# Designing a minibinder against crAss001_48 related protein, one mutation at a time

The target is the crAss001_48 related protein from Acinetobacter.

Target sequence: MPNLSDKYIHKTDGTVIRAIQFSQENFINDHKLLRLLQQSRQFEINRYDFGMLENQFSLHLSAKTGELKQVKDNDWILLDNFGVFHVIDSSTFNETYQKAAEGWLVRVKVEQVELNRKLEALSPVVSQTVKPAAMSEKQWELLNRQWFHMTQYNQILIERIAEAEQQ

Starting binder sequence: SIVLKLDIRGLFIFVDILRYMRDKGITVKELTEKDIEEIFEMVLKDTAELGWDPDEIRRQLREIIDILKKNA

Co-folded model of the target and the binder:
Amino acid sequence: MPNLSDKYIHKTDGTVIRAIQFSQENFINDHKLLRLLQQSRQFEINRYDFGMLENQFSLHLSAKTGELKQVKDNDWILLDNFGVFHVIDSSTFNETYQKAAEGWLVRVKVEQVELNRKLEALSPVVSQTVKPAAMSEKQWELLNRQWFHMTQYNQILIERIAEAEQQ
Amino acid sequence: SIVLKLDIRGLFIFVDILRYMRDKGITVKELTEKDIEEIFEMVLKDTAELGWDPDEIRRQLREIIDILKKNA
């Protein structure tokens, strides 16, 4: 089963994203926020202001574009499907997104998005007309067969979603 | 207040330092060498899948603790 603990769905268009709320009080309780940030290809430097007297922390995320994004207490950090982080306030987040953990249709949508992401990662490799030199002929055959079956599976998920949304 | 400019590895280390100190009820000035070794092992466990060099983790852990002690 896909891990749905940090997945959310846009209420209007059904887009699935990953998101975590920054909590000044609780952000040190685990590494969930940091594991989300680690998956970004956007950040090179993270800035962290440390307040000595009240143990106040402010989190600043430096994008590769040079933009500094301040994360205030209770703001949400979102990872979109293009690998770009966004910071939005709690009110806007709650109006826009809902947790992706409920219902079979939401789970199918999450699965389809994740499968599509894997297919996009494989496409540059399997679209080559010449086998990569580091890969054996058997490994190449298996990868192409894997890609084929994943494509068929993805199409079925798309059809299941379309059928459910027509009801 | 101080500003720590940390890469993602430094952030993982920093969070583990803070959590360790909170859980033990001690300040950064009270950290012993044994405590620092325990924090190092925490970080190795928490980041095992990320492929970071243990020597770099230890160096950065020491560097962060030194900064925190100097400003405590």
């Amino acid at each position: 089963m896909p891990n749905l603990s940090d997945k959310y769905i846009h209420k209007t268009d059904g887009t699935v994203i990953r998101a975590i709320q920054f909590s000044q009080e609780n952000f040190i309780n685990d590494h969930k926020l940091l594991r989300l940030l680690q998956q970004s290809r956007q950040f090179e430097i993270n800035r962290y202001d440390f307040g000595m007297l009240e143990n106040q922390f402010s989190l600043h995320l430096s994008a590769k574009t040079g933009e500094l994004k301040q994360v205030k207490d209770n703001d949400w950090i979102l990872l979109d499907n293009f690998g770009v982080f966004h910071v939005i306030d709690s009110s806007t987040f709650n109006e826009t997104y809902q947790k992706a953990a409920e219902g079979w249709l939401v789970r199918v949508k999450v699965e389809q998005v994740e499968l599509n992401r894997k297919l996009e990662a494989l496409s540059p490799v399997v679209s080559q007309t010449v086998k990569p030199a580091a890969m054996s002929e058997k490994q190449w055959e298996l990868l192409n067969r894997q890609w084929f079956h994943m494509t068929q599976y993805n199409q079925i998920l798309i059809e299941r979603i379309a059928e459910a949304e027509q009801q | 207040s101080i500003v720590l400019k940390l890469d993602i590895r430094g952030l993982f280390i920093f969070v583990d330092i803070l959590r360790y100190m909170r859980d033990k009820g001690i300040t950064v000035k009270e950290l012993t060498e044994k405590d620092i070794e325990e924090i190092f092992e925490m970080v190795l466990k928490d980041t095992a899948e990320l492929g970071w060099d243990p020597d770099e983790i230890r160096r950065q852990l020491r560097e962060i603790i030194d900064i925190l002690k100097k400003n405590a």

Every structure here is modelled, and every effect is computed by comparing how a structure prediction model scores the interfaces; nothing has been measured in a laboratory.

## 1. Leu11→Val + Leu50→Asp

What happens when a residue on the binder's first helix is trimmed and one on its second helix becomes charged? Computed binding goes down. Leu11 packs on the target's Leu34, Asn46 and Tyr48; Val11 touches Phe27, Leu34 and Tyr48. Leu50 makes only slight contact with Gln38, whereas Asp50 forms a salt bridge with Arg35 and a hydrogen bond to Gln38. These contacts don't explain the drop, and the pair can't be separated. The starting design remains the working design.

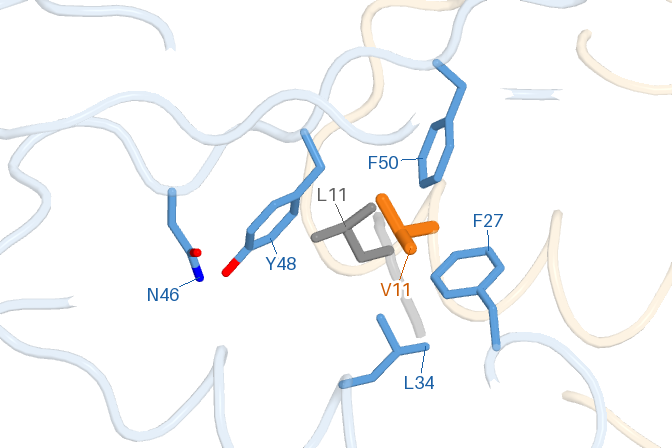
Leu11→Val near target residues Phe27, Leu34, Asn46, Tyr48 and Phe50, with the old side chain gray, the new one orange and the target blue. These views use one predicted model apiece and draw its polar contacts as dashes; the text goes by what most predictions agree on, which may be fewer bonds.

## 2. Arg22→Phe

Can an aromatic ring replace the arginine near the end of helix 1? The mutation is predicted to be harmful, and the working design stays. Arg22 packs on the target's Ile28 and hydrogen-bonds to Asn29. Phe22 keeps the first contact but loses the second, probably because its side chain has no polar group to offer. Nearby, Phe12 loses Arg35, Val15 loses His31, and Arg19 loses its hydrogen bond to the backbone of Ile28.

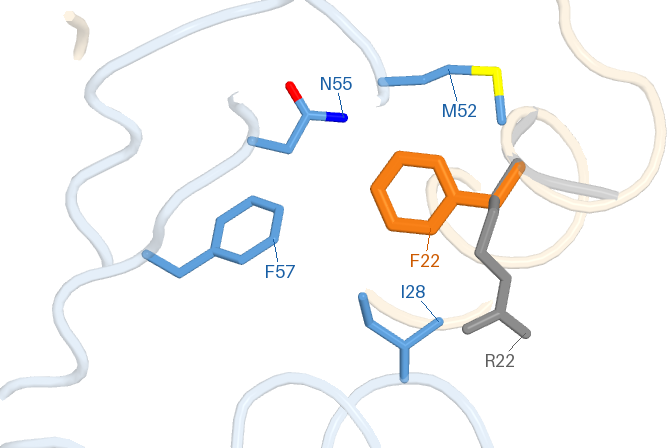
Arg22→Phe near target residues Ile28, Met52, Asn55 and Phe57, with the old binder laid onto the new pose.

## 3. Leu6→Asp + Asp16→Lys

How does the interface respond to a new negative charge on the binder's strand and a reversed charge on helix 1? The modelled interaction gets much weaker, and neither mutation is kept. In the working design, Leu6 pairs backbone to backbone with the target's Asn46, and Asp16 hydrogen-bonds to His31. With both changed, the model can't place the binder reliably, so no new contacts can be read. Losing the acidic partner of His31 may contribute, but the pair leaves the blame shared.

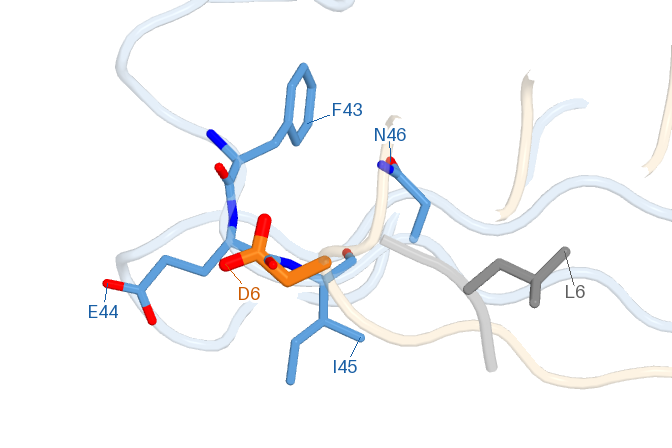
Leu6→Asp near target residues Phe43, Glu44, Ile45 and Asn46, with the variant laid onto the earlier design's pose.

## 4. Arg22→Trp

Does a larger aromatic side chain fare differently at position 22? This design scores below the working design, which is retained. Trp22 has no lasting contact with the target, so both the packing on Ile28 and the hydrogen bond to Asn29 disappear. Ile8 picks up Phe43, but Val15 loses His31 and Arg19 loses the Ile28 backbone. As with phenylalanine, the likely problem is a bulky, largely nonpolar group replacing one that can satisfy Asn29.

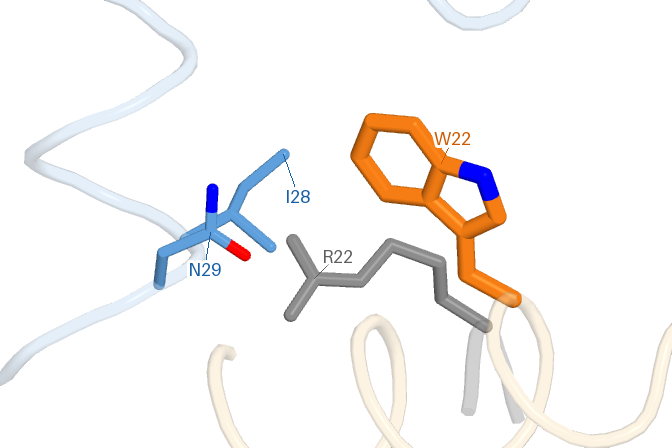
Arg22→Trp near target residues Ile28 and Asn29.

## 5. Val15→Ile + Leu50→Arg

What if helix 1 gains a single extra carbon at position 15 while helix 2 gains a positive charge? Computed binding falls sharply, so the working design is unchanged. Val15 sits among the target's Phe27, Ile28, His31 and Leu34, while Leu50 only grazes Gln38. The double mutant has no dependable predicted placement. Arg50 may be repelled by the target's nearby Arg35, though the extra bulk of Ile15 could matter too; this design can't tell them apart.

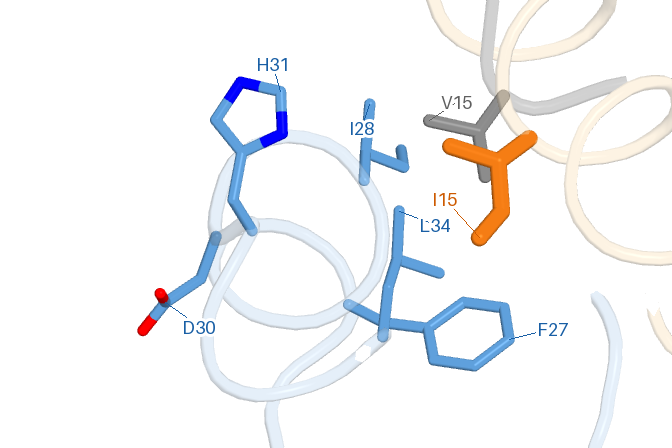
Val15→Ile near target residues Phe27, Ile28, Asp30, His31 and Leu34.

## 6. Arg19→Ser

Is a short polar side chain enough at position 19, on helix 1? It is predicted to be harmful, and Arg19 stays. Arg19 hydrogen-bonds to the backbone of the target's Ile28 and packs on Asn29; Ser19 only brushes Ile28. The binder also shifts, losing the backbone pairing of Ile2 with Phe50 and of Leu4 with Tyr48, along with Val3's packing on Arg47. Serine is probably too short to replace arginine's reach.

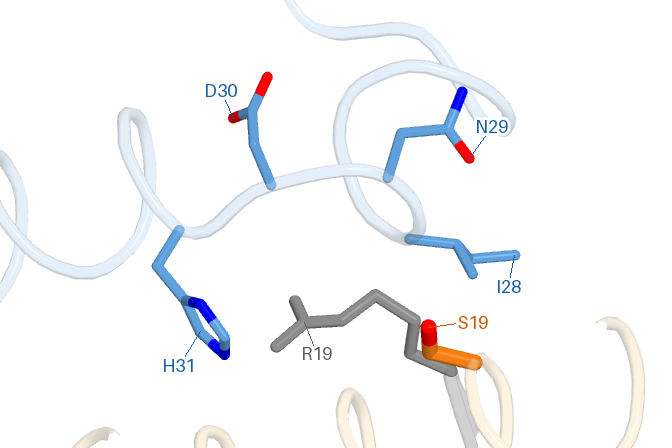
Arg19→Ser near target residues Ile28, Asn29, Asp30 and His31.

## 7. Asp16→Gln

Can a neutral side chain do the work of the aspartate in the middle of helix 1? The modelled interaction becomes far weaker, and the mutation is dropped. Asp16 hydrogen-bonds to the target's His31, while Gln16 holds no stable contact. Leu11 gains Phe27, but Phe12 loses Arg35, Val15 loses His31 and Arg22 loses Ile28. This single change suggests that the negative charge matters beside His31.

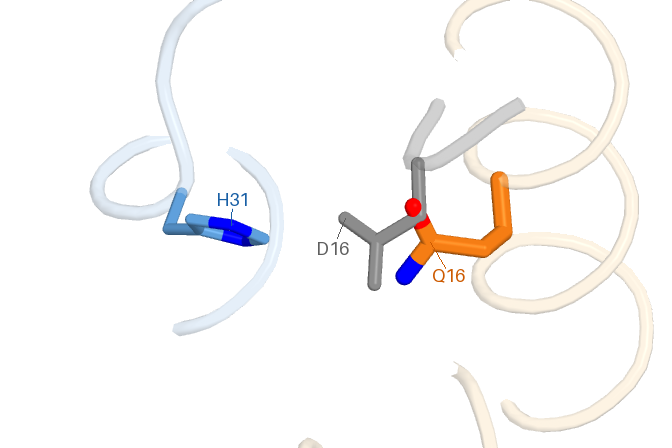
Asp16→Gln near target residue His31.

## 8. Leu4→Asp + Phe12→Arg

What follows when a strand residue and a helix 1 aromatic both become charged? Computed binding drops by a large margin, and the working design stands. Leu4 pairs backbone to backbone with the target's Tyr48, and Phe12 packs on His31, Leu34 and Arg35. In the double mutant the predicted placement can't be trusted. A positive Arg12 would probably sit poorly beside Arg35, but the effect of Asp4 isn't isolated.

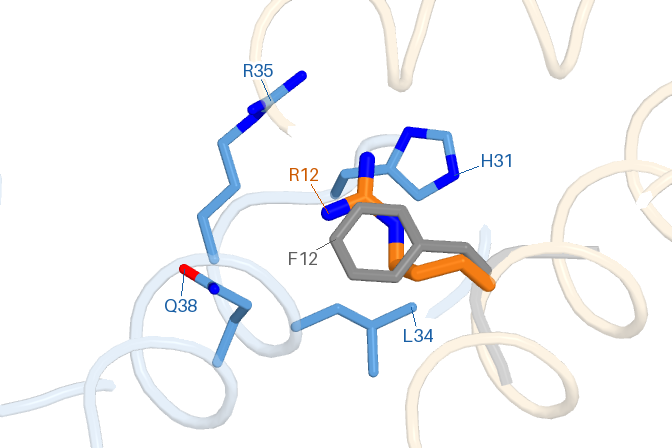
Phe12→Arg near target residues His31, Leu34, Arg35 and Gln38, with the variant laid onto the earlier design's pose.

## 9. Phe12→Leu

If position 12 stays greasy, does it still need a ring? The leucine design scores far below the working design, so Phe12 remains. Leu12 still packs on the target's His31 and Leu34 but no longer reaches Arg35. Leu11 gains Phe27 and Arg19 gains Ile28, yet the strand loses the backbone pairing of Ile2 with Phe50 and Leu4 with Tyr48, plus Val3's contact with Arg47. The smaller, non-aromatic side chain probably fills this site less well.

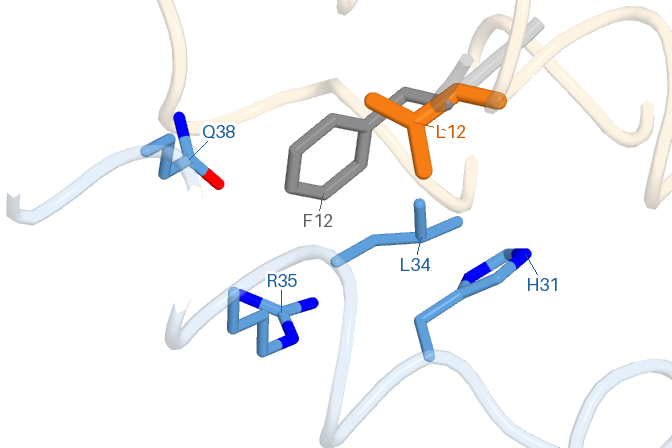
Phe12→Leu near target residues His31, Leu34, Arg35 and Gln38.

## 10. Ile2→Met

How much does the nonpolar residue at the start of the binder's strand matter? Here the mutation is predicted to be harmless, with no real gain or loss, and Ile2 is kept. Ile2 both packs on the target's Phe50 and pairs with its backbone; Met2 barely meets Phe50. The lost contacts would suggest a penalty, so they don't explain the level result.

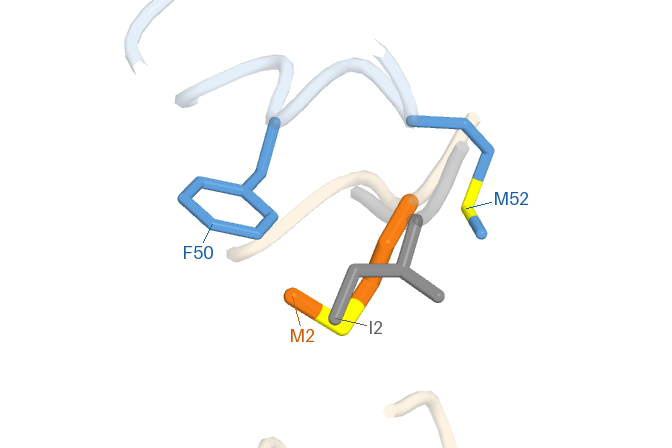
Ile2→Met near target residues Phe50 and Met52.

## 11. Ile2→Phe + Glu49→Asp

What does an aromatic ring at position 2 do, alongside a shorter acid on helix 2? Computed binding goes up, and both mutations carry forward into the new working design. Phe2 still packs on the target's Phe50, though the backbone pairing there is gone. Asp49 keeps Glu49's salt bridge with Arg35, as its unchanged charge would suggest. The listed contacts don't account for the gain, and neither mutation can claim it alone.

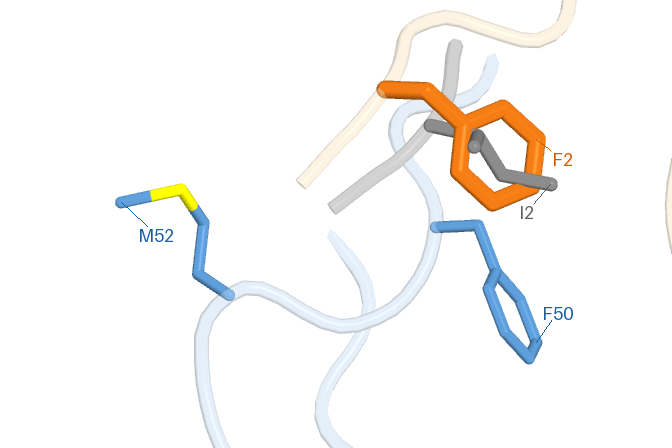
Ile2→Phe near target residues Phe50 and Met52.

## 12. Asp16→Glu + Leu50→Met

Will a longer acid serve at position 16 while methionine enters helix 2? The pair is predicted to be very harmful, and the working design keeps Asp16 and Leu50. Glu16 only skims the target's His31, losing the hydrogen bond, even though Met50 now packs on Arg35 and Gln38. Ser1, Leu4 and Lys5 gain contacts with Leu53, Phe50 and Asp49, while Phe2, Val3 and Phe12 lose Phe50, Arg47 and Arg35. Glutamate's extra length may misplace its charge, although the pair blurs the cause.

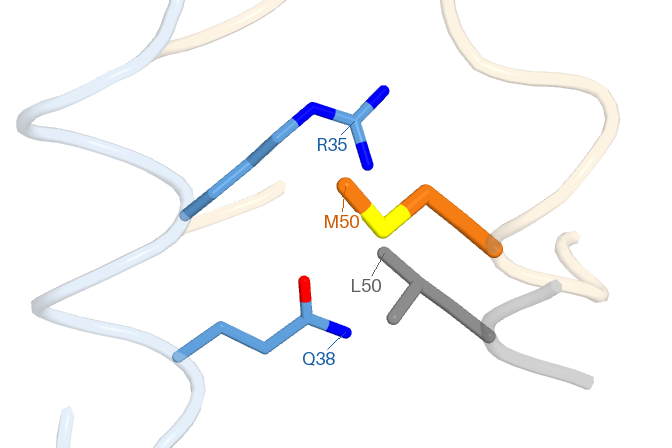
Leu50→Met near target residues Arg35 and Gln38.

## 13. Leu6→Ser

Does the middle of the binder's strand need a nonpolar side chain? Computed binding is essentially unchanged, and Leu6 stays. The backbone pairing of residue 6 with the target's Asn46 is lost, and Ser6 finds no stable contact. Leu68 also comes away from Phe50, while Arg19 gains a hydrogen bond to the backbone of Asn29. That gain may offset some of the loss, but the contacts don't settle it.

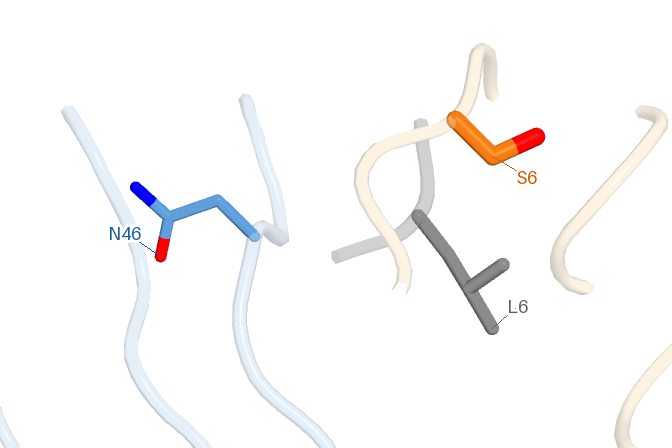
Leu6→Ser near target residue Asn46.

## 14. Leu11→Met + Val15→His

Can helix 1 accept a flexible side chain at position 11 together with a polar ring at 15? The pair scores level with the working design, which isn't replaced. Leu11 packs on the target's Leu34 and Ile45; Met11 packs on Leu34 and Tyr48. His15 keeps Val15's packing on Phe27, Ile28, His31 and Leu34, and adds hydrogen bonds to His31 and to the backbone of Phe27, Ile28 and Asp30. Elsewhere, Ile8 loses Leu34, Phe12 loses Arg35 and Arg19 loses the Ile28 backbone, so gains and losses may cancel.

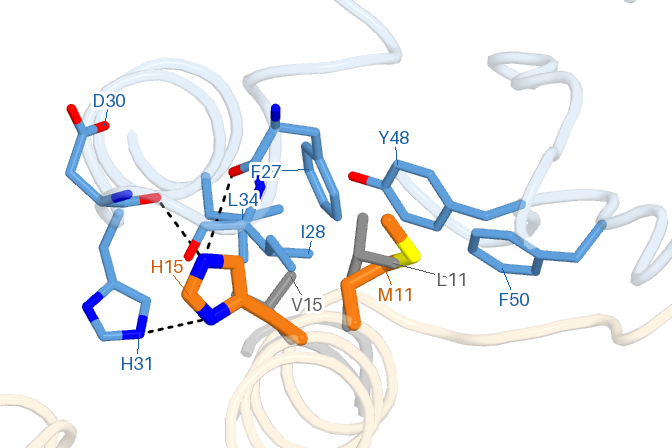
Val15→His and Leu11→Met near target residues Phe27, Ile28, Asp30, His31, Leu34, Tyr48 and Phe50.

## 15. Val15→Trp

What if position 15 takes the largest side chain of all? The modelled interaction weakens greatly, and Val15 is retained. Trp15 keeps every target contact valine had and adds a hydrogen bond to the backbone of Phe27. The whole binder moves, however: Leu18 gains Phe27 and Phe50, while Phe2 loses Phe50, Val3 loses Arg47 and Ile8 loses Leu34. Tryptophan's bulk probably forces that shift.

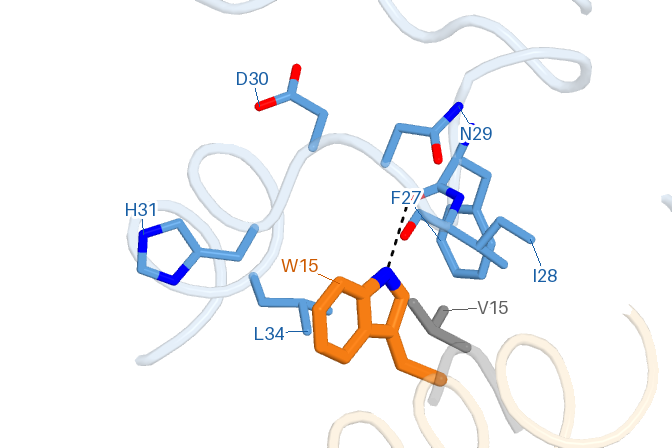
Val15→Trp near target residues Phe27, Ile28, Asn29, Asp30, His31 and Leu34.

## 16. Leu11→Ala

And if position 11 is cut down to a single methyl group? Computed binding goes up, so Ala11 joins Phe2 and Asp49 in the new working design. Leu11 packs on the target's Leu34 and Ile45; Ala11 meets Leu34, Tyr48 and Phe50. The binder resettles: Phe2 now pairs with and packs on Met52 instead of packing on Phe50, and Leu4 pairs with the backbone of Phe50. Val3 loses Arg47 and Phe14 loses Tyr48. The smaller side chain may make room for this arrangement.

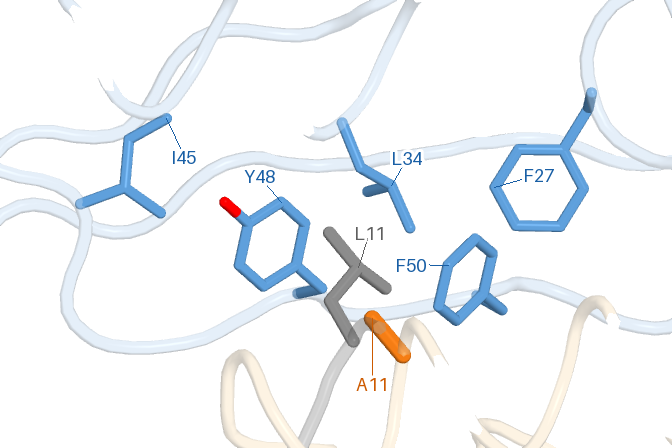
Leu11→Ala near target residues Phe27, Leu34, Ile45, Tyr48 and Phe50.

## 17. Val3→Thr

Is there anything to gain from a polar group at position 3 on the strand? The mutation is predicted to be harmless but no improvement, and Val3 stays. Val3 makes only faint contact with the target's Asp49 and Phe50, while Thr3 packs on Asp49. The two side chains are similar in size, which may be why so little changes.

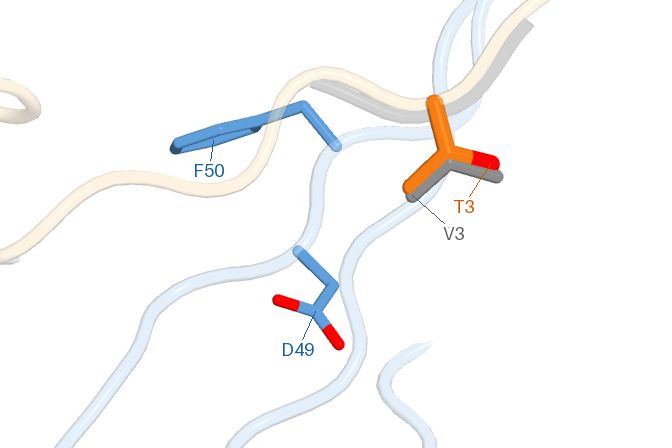
Val3→Thr near target residues Asp49 and Phe50.

## 18. Ala11→Gly

If small suits position 11, is no side chain at all better still? Glycine scores below the working design, and Ala11 is kept. Ala11 packs on the target's Leu34, Tyr48 and Phe50; Gly11 just grazes the first two. The binder slides back, with Phe2 on Phe50, Val3 on Arg47 and Leu4 paired with Tyr48, giving up the contacts with Met52 and Leu4's pairing with Phe50. Alanine's methyl group probably provides packing that glycine can't.

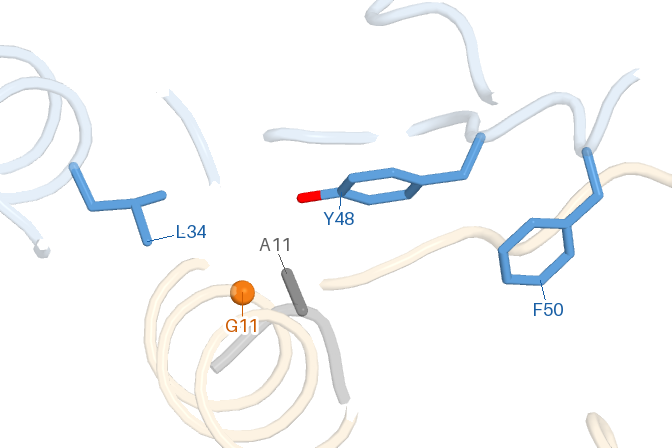
Ala11→Gly near target residues Leu34, Tyr48 and Phe50.

## 19. Phe2→Leu + Arg22→Lys

Can two conservative swaps, one on the strand and one on helix 1, improve the interface? Computed binding stays about where it was, so neither is adopted. Leu2 keeps the backbone pairing with the target's Met52 but loses Phe2's packing there. Lys22 packs on Ile28 in place of Arg22's hydrogen bond to Asn29. Lys5 gains Asp49, and Arg19 loses the Ile28 backbone. Keeping a nonpolar residue at 2 and a positive one at 22 may explain the small effect.

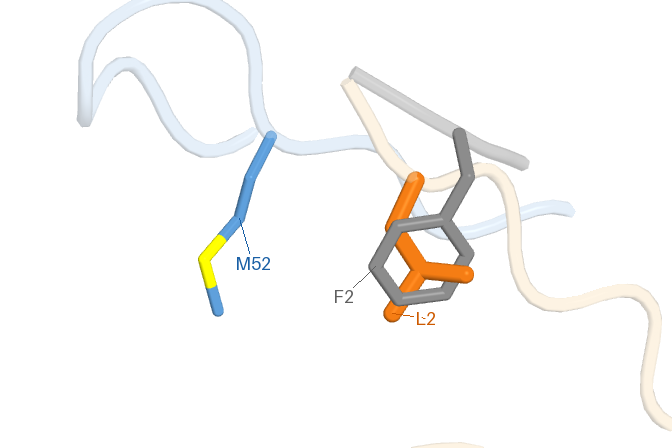
Phe2→Leu near target residue Met52.

The best design overall carries Ile2→Phe, Leu11→Ala and Glu49→Asp, and its computed binding is far above the start.

Final binder sequence: SFVLKLDIRGAFIFVDILRYMRDKGITVKELTEKDIEEIFEMVLKDTADLGWDPDEIRRQLREIIDILKKNA

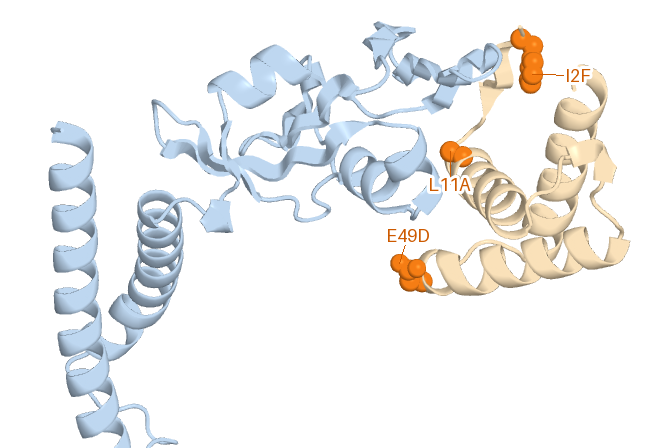
The whole final complex, with the target pale blue, the binder pale orange and the side chains that differ from the start shown as orange spheres.

## What this target wants from a binder

The predictions favor a helix that presents a precise mix of side chains to the target's Phe27–Gln38 region, beside a strand that pairs with its Asn46–Leu53 stretch.

On the helix, Asp16 is the clearest requirement. Glutamine alone is very harmful, and the pairs containing lysine or glutamate also fail, so the predictions favor a short acid facing His31. Position 12 favors phenylalanine over His31, Leu34 and Arg35: leucine alone costs a great deal, and arginine fails as part of a pair. Position 15 favors valine. Tryptophan should be avoided, isoleucine is doubtful because it was only seen in a failing pair, and histidine is tolerated alongside Met11.

Position 11 favors alanine, small but not absent, against Leu34, Tyr48 and Phe50. Arg19 is worth keeping for its reach to Ile28 and Asn29. Position 22 favors arginine, with lysine tolerated in a pair; large aromatics are best avoided there.

The strand is more forgiving of side-chain changes. Position 2 accepts several nonpolar residues, with phenylalanine present in the best design, and positions 3 and 6 tolerate threonine and serine. Aspartate at 4 or 6 appears only in failing pairs, so it is a risk rather than a proven fault. On helix 2, an acid at 49 keeps the salt bridge with Arg35. Every change at position 50 came within a losing pair, so its own preference remains open.